Researcher: This site offers an exposed strand edge beside a helix that mixes greasy and acidic side chains, so a binder has to satisfy backbone hydrogen bonds while covering a chemically uneven surface. The target is a Tim44-like domain-containing protein from Actinoplanes, possibly just one domain of it.

Target sequence: MLVSLYDDATEIKRTDPNIVLVEFLGAYLTDRDDQEAELYSCKAGVEFSQLREFRDEVKRVEVNYSVGIVVAWKNLSIQVLGNRATARVDIVRTISGGGEETFDPWKFEMSDEDGWRVCSADPA

The starting minibinder, 63 residues long: DDEYTIIIEAESVKRDENGRRYFAGTIYYYDSKGRLVRIDYVLYYFNSPYKPERTEYFYYDDN

Structure prediction before any mutation:
């Protein structure tokens, strides 16, 4: 019930696909918060299995090697056509103590369904 | 004409002196002919209404 009231009271606007994607990436990858990420996800037909595997791998590495991994992004580009959009972004992993960055190109599909939403994520 | 491209040039997460998380950068908007039509200069705190610090618009003659 709290989530429903929060949505109505927070002025969550999904008018800008780039902002929606940034919010989704922050929720799903940085915060690893499924509930928050769902606020920016398509209502049906979501395909996040490969992104979930990516997030699970990050967690496994953190646990197995007792390290922290910061997940961020750069080079975000979104091509919008009508009520659909395709975004390309480099997801960046930085391992604490090592200074090394790993870049993984990803592609996100988005749809304007009473506001922009993220529907799928796949390695590019 | 409902095709356009958005490019974000920024780091995904930063923190201010109070630990608040934000995204700072520049957002470029291109029309269907690949022409730059808008630039937003952004300091965006997560979970806030989107409001750029400054926006510049570029206009072109019809061809």
């Amino acid at each position: 019930m709290l989530v429903s009231l929060y949505d109505d009271a927070t002025e969550i606007k999904r008018t800008d696909p780039n902002i929606v994607l940034v919010e989704f990436l922050g929720a799903y990858l940085t915060d690893r918060d499924d509930q928050e990420a769902e606020l920016y996800s398509c209502k049906a037909g979501v395909e996040f299995s490969q992104l979930r595997e990516f997030r699970d791998e990050v967690k496994r590495v953190e646990v197995n090697y007792s390290v922290g991994i910061v997940v961020a992004w750069k080079n975000l580009s979104i091509q919008v056509l009508g009520n659909r959009a395709t975004a390309r972004v480099d997801i960046v992993r930085t391992i604490s103590g090592g200074g090394e960055e790993t870049f993984d190109p990803w592609k996100f599909e988005m749809s304007d369904e009473d506001g922009w939403r993220v529907c799928s994520a796949d390695p590019a | 004409d409902d095709e356009y491209t958005i490019i974000i040039e920024a780091e995904s997460v930063k923190r201010d002196e109070n630990g608040r998380r934000y995204f700072a950068g520049t957002i470029y908007y291109y029309d269907s002919k690949g022409r730059l039509v808008r630039i937003d200069y952004v300091l965006y705190y997560f979970n806030s209404p989107y409001k750029p610090e400054r926006t510049e618009y570029f206009y072109y003659d019809d061809n």

Modeller: All the structures and binding outcomes here are computational predictions, not measurements. The binder's first strand pairs with the target's edge at Leu76, Ile78 and Val80, while its fifth strand and the following loop meet the target's helix at Ile19, Val22 and Glu23. Each variant is compared with the baseline, the best design so far.

Researcher: Which direction does affinity move with Tyr44Lys?

Modeller: It is predicted to stay put. Tyrosine, on the fifth strand, rests against target Ile19 and hydrogen-bonds to Glu23. Lysine keeps the Ile19 contact and forms a salt bridge with Glu23, apparently an even trade. Tyr44 stays.

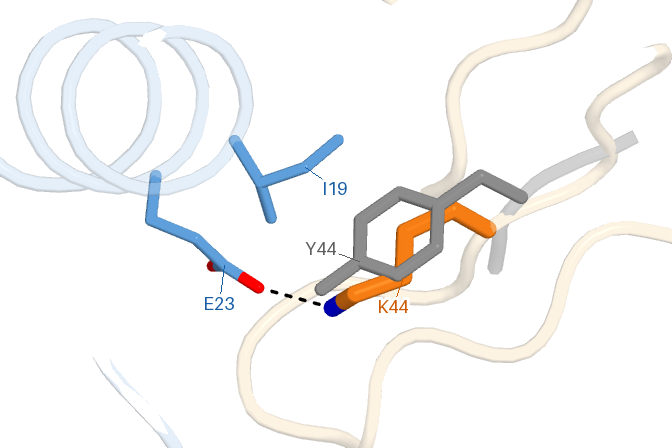
Tyr44Lys, with the old side chain in gray, the new one in orange, and target Ile19 and Glu23 in blue. In every panel, a dashed line is a polar contact in that particular model; some don't hold up in repeat predictions, and the text doesn't count them.

Researcher: Is Tyr50Ile tolerated without loss of affinity?

Modeller: No, predicted affinity falls sharply. Both side chains reach from a binder loop to target Ile19, so the contacts don't explain the loss. Perhaps a broad ring covers that spot better than a branched aliphatic group.

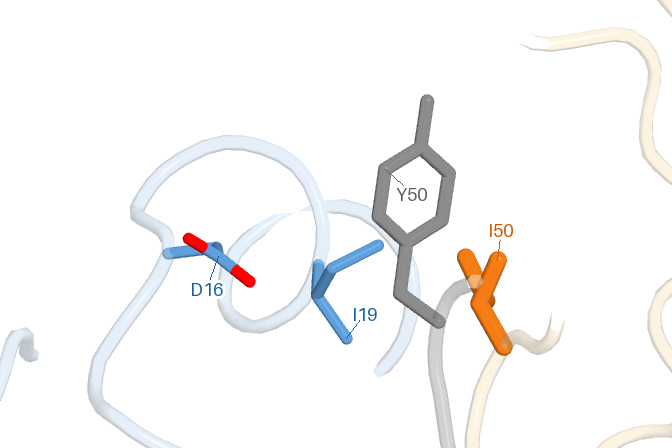
Tyr50Ile beside target Asp16 and Ile19.

Researcher: Tell me if Val13Ile compromises binding.

Modeller: No, modelled binding is intact. This loop valine only grazes target Thr30 and Trp73, and isoleucine does likewise, also brushing Gly26. Binder Ser12 loses its contacts with target Ala72 and Trp73 at no evident cost. The baseline stands.

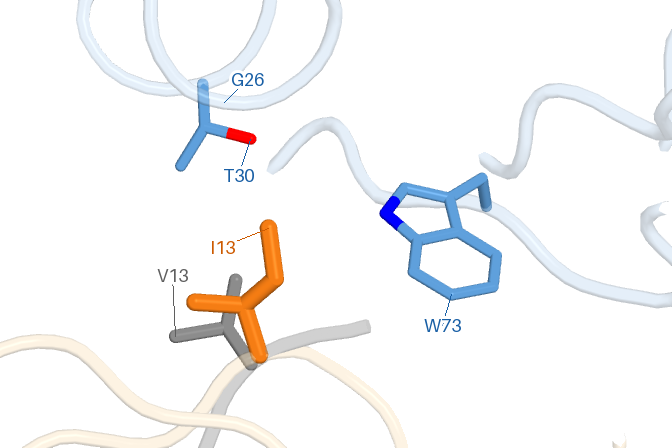
Val13Ile with target Gly26, Thr30 and Trp73.

Researcher: What's the binding verdict on Val13Met?

Modeller: Favorable: stronger predicted binding. Methionine settles against target Thr30, probably because its long, flexible chain spans a gap that valine and isoleucine cannot. Met13 joins the baseline.

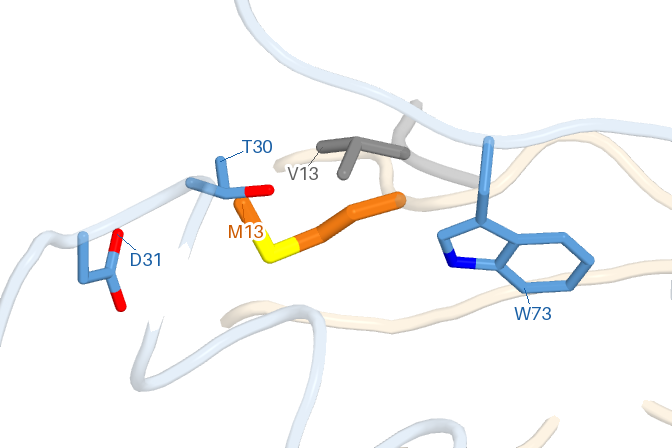
Val13Met near target Thr30, Asp31 and Trp73.

Researcher: Suppose Ile6Trp goes in. What happens to binding?

Modeller: Predicted binding decreases greatly. Isoleucine sits in the pairing strand, lying against target Asn18 and sharing a backbone hydrogen bond with Ile78. The variant has no reliable docked arrangement, so its contacts are unknown, but the bulky indole may not fit.

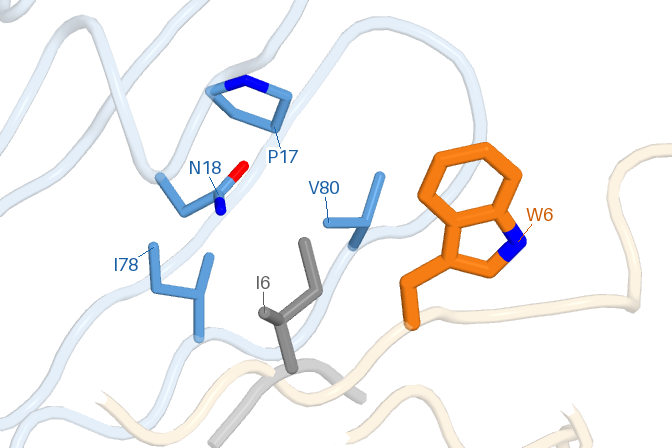
Ile6Trp laid onto the earlier design's pose, with target Pro17, Asn18, Ile78 and Val80.

Researcher: Would the Tyr4Val variant bind less well than the baseline?

Modeller: No, it is expected to bind about as well. This first-strand position loses its packing against target Val80 but keeps the backbone hydrogen bond, suggesting that the ring is dispensable. The change isn't carried forward.

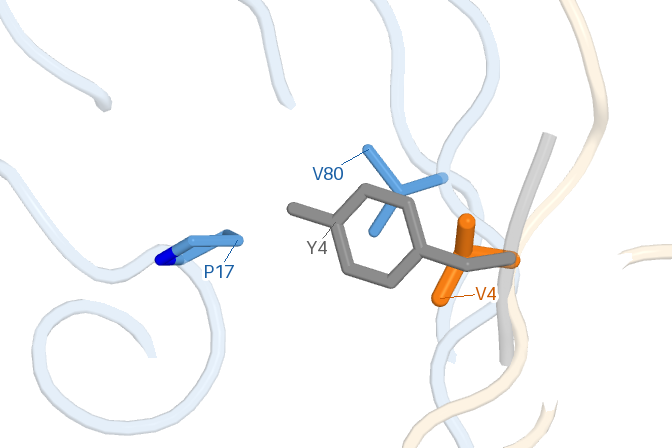
Tyr4Val next to target Pro17 and Val80.

Researcher: Which way does affinity go with Ile7Arg?

Modeller: Essentially nowhere, by prediction. Either side chain only skims target Leu76 and Ser77 from the first strand, which may be why the added charge matters little. Ile7 remains.

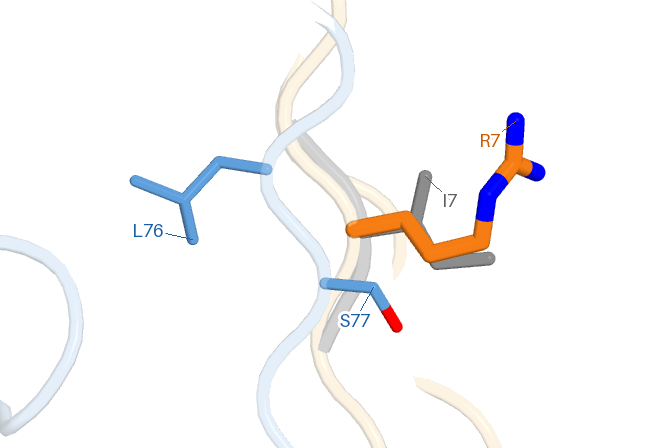
Ile7Arg alongside target Leu76 and Ser77.

Researcher: Is Ser12Gln tolerated?

Modeller: No, computed affinity drops. The loop serine nestles against target Ala72 and Trp73 and hydrogen-bonds to the Trp73 backbone. Glutamine keeps the packing but loses the bond, plausibly because it is too long. That bond also disappears harmlessly with Val13Ile, so size itself may matter.

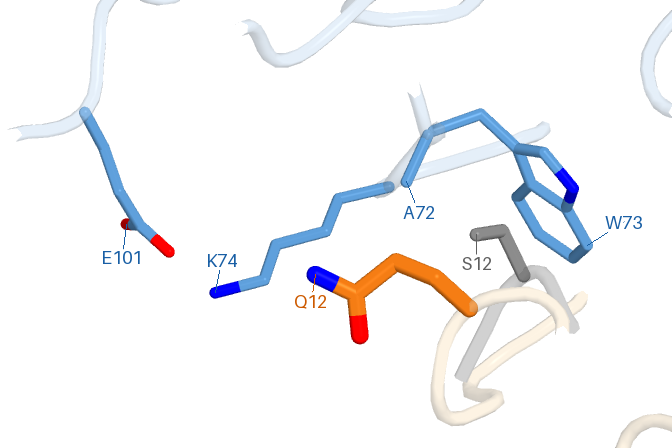
Ser12Gln with target Ala72, Trp73, Lys74 and Glu101.

Researcher: Does Ser12Tyr compromise binding?

Modeller: Yes, predicted binding is compromised. Tyrosine trades serine's contacts for packing against target Lys74 and Glu101, plus a hydrogen bond to Glu101. These new partners apparently don't replace a close fit beside Trp73.

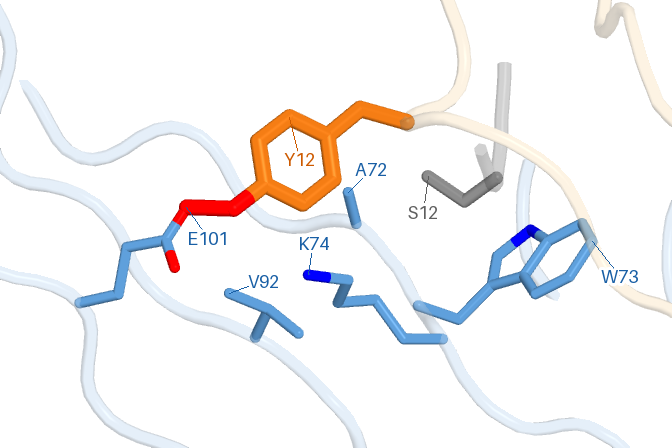
Ser12Tyr among target Ala72, Trp73, Lys74, Val92 and Glu101.

Researcher: What's the verdict on Tyr50Leu?

Modeller: Unfavorable: weaker modelled binding. Leucine touches target Ile19 as tyrosine does, so again the contacts give no explanation. With both aliphatic replacements faring worse, hydrophobicity alone seems insufficient; the ring or its hydroxyl may matter.

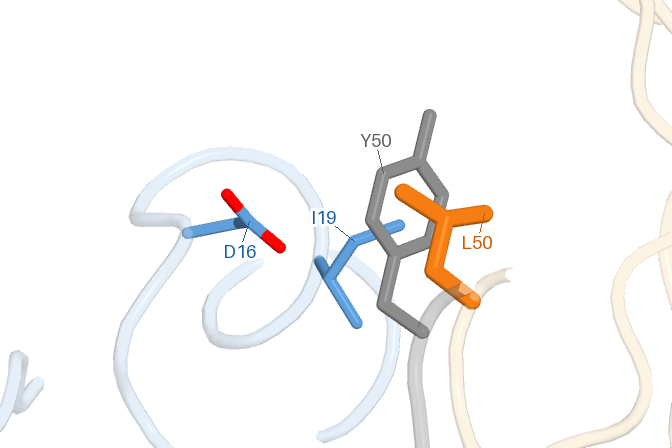
Tyr50Leu beside target Asp16 and Ile19.

Researcher: If Asn47His is introduced, what happens to binding?

Modeller: Predicted binding stays put. In the baseline, this loop asparagine hydrogen-bonds to target Glu36 and Tyr40, and through its backbone to Glu23. Histidine loses the Tyr40 bond, keeps the others and leans on Glu36, seemingly a balanced exchange. Asn47 stays.

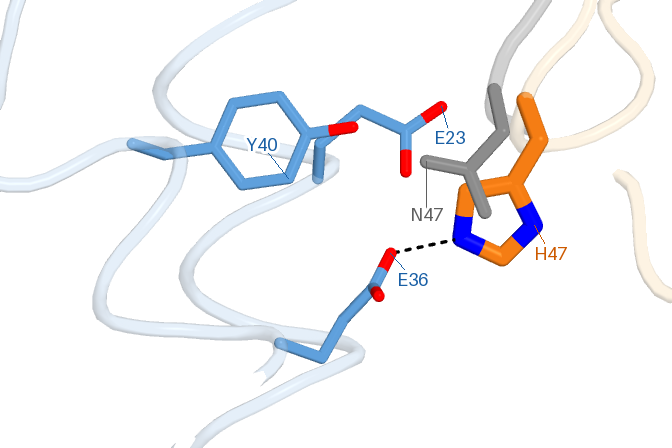
Asn47His with target Glu23, Glu36 and Tyr40.

Researcher: Would Glu3Val bind less well than the baseline?

Modeller: No, about as well in the prediction. Valine keeps this strand position's packing against target Leu81 but loses glutamate's hydrogen bond to Gln79, which may be worth little in competition with water. The baseline is unchanged.

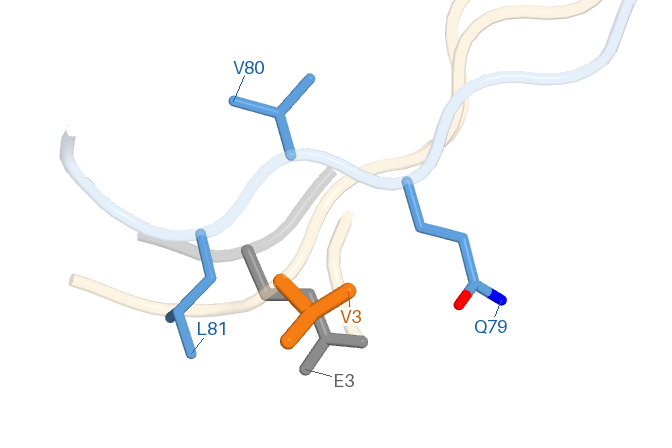
Glu3Val near target Gln79, Val80 and Leu81.

Researcher: Where does affinity move with Arg15Tyr?

Modeller: Upward, as computed. Arginine, on the second strand, forms a salt bridge with target Asp31, whereas tyrosine merely brushes Thr30, so its own contacts don't explain the gain. Binder Phe23 now meets target Trp73, hinting at an indirect improvement in packing, although binder Arg21 loses a salt bridge with target Glu36. Tyr15 is carried forward with Met13.

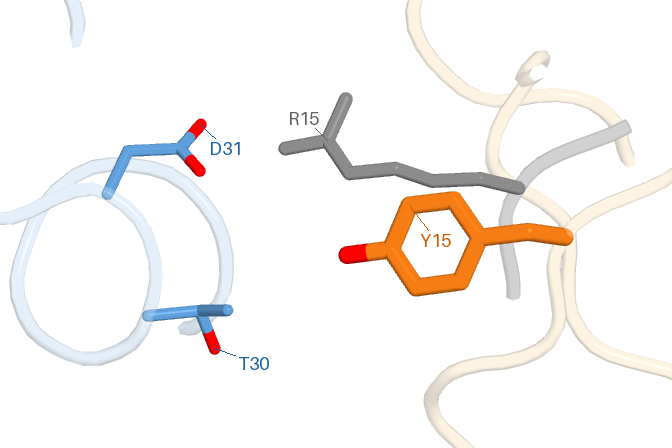
Arg15Tyr next to target Thr30 and Asp31.

Researcher: Is Asn47Arg tolerated without loss of affinity?

Modeller: Yes, with predicted affinity about unchanged. The hydrogen bond to target Tyr40 gives way to packing and a salt bridge with Glu36. The binder's backbone bond to target Glu23 persists, as with histidine, which may explain this position's tolerance. The baseline keeps asparagine.

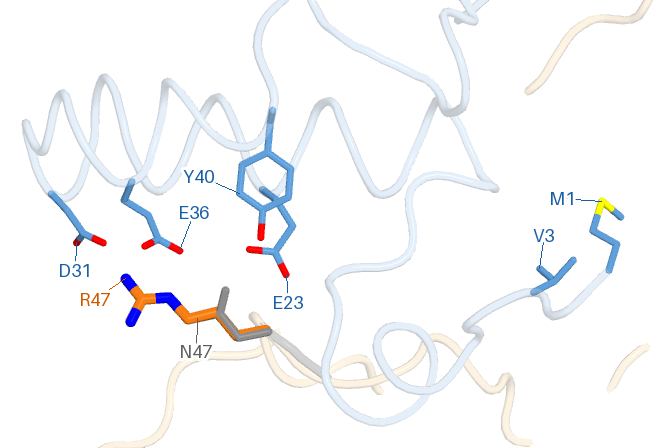
Asn47Arg among target residues including Glu23, Asp31, Glu36 and Tyr40.

Researcher: Tell me whether Ser12Glu compromises binding.

Modeller: Yes, modelled binding weakens. Glutamate still touches target Trp73 but lacks serine's hydrogen bond to its backbone. As with glutamine and tyrosine, a larger side chain seems unable to reproduce that short-range fit.

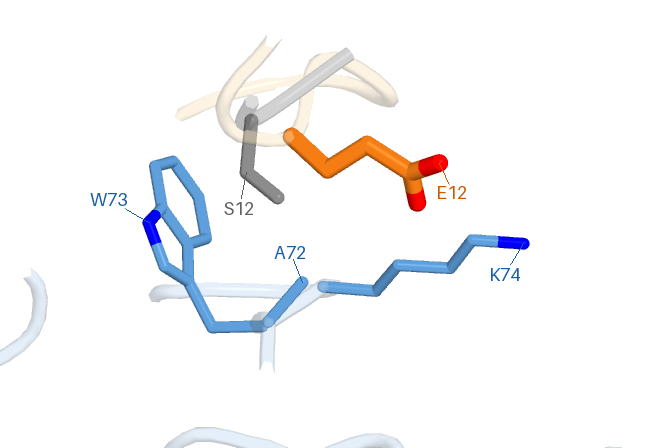
Ser12Glu with target Ala72, Trp73 and Lys74.

Researcher: What's the binding verdict on Phe46Tyr?

Modeller: Favorable: binding is predicted to strengthen. The ring of this loop residue still lies against target Val22 and Glu23, and the new hydroxyl allows a hydrogen bond to Trp73. The likely benefit is a polar link added without sacrificing that packing. Tyr46 enters the baseline.

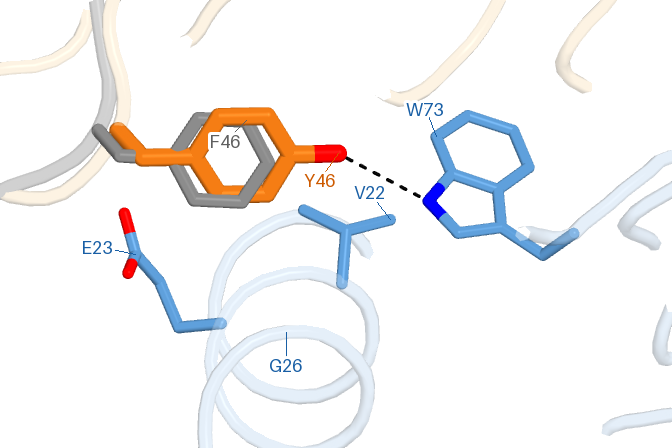
Phe46Tyr amid target Val22, Glu23, Gly26 and Trp73.

Researcher: Which design comes out best overall?

Modeller: Val13Met/Arg15Tyr/Phe46Tyr, which is predicted to bind far better than the start, with a confidently modelled interface.

Its sequence: DDEYTIIIEAESMKYDENGRRYFAGTIYYYDSKGRLVRIDYVLYYYNSPYKPERTEYFYYDDN

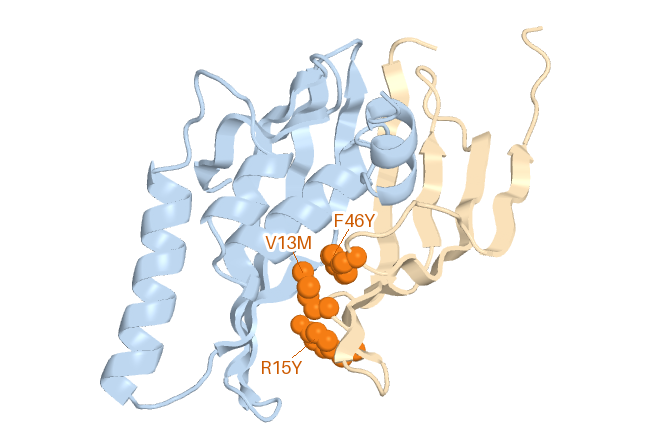
The whole final complex, with the target in pale blue, the binder in pale orange and the Val13Met/Arg15Tyr/Phe46Tyr side chains as orange spheres.

Researcher: So what does this target want from a binder?

Modeller: The predictions favor backbone pairing from binder positions 2, 4, 6 and 8 to the target's edge between Leu76 and Gly82, with isoleucine rather than bulky tryptophan at 6. They also favor an aromatic cover for the helix: binder Phe23, Tyr44, Tyr46 and Tyr50 lie over target Ile19, Val22 and Glu23. Lysine serves about as well at 44, but tyrosine is preferred at 46, where it can bond to target Trp73, and at 50.

Near target Thr30, the models favor methionine's reach at binder position 13 and tyrosine over arginine at 15. At 12 they favor a small serine that can bond to the target's backbone. Positions 3, 4, 7 and 47 accept the replacements tried without benefit, and new salt bridges from 44 or 47 bring no predicted gain. The changes to avoid are larger side chains at 12, tryptophan at 6 and branched aliphatic residues in place of Tyr50.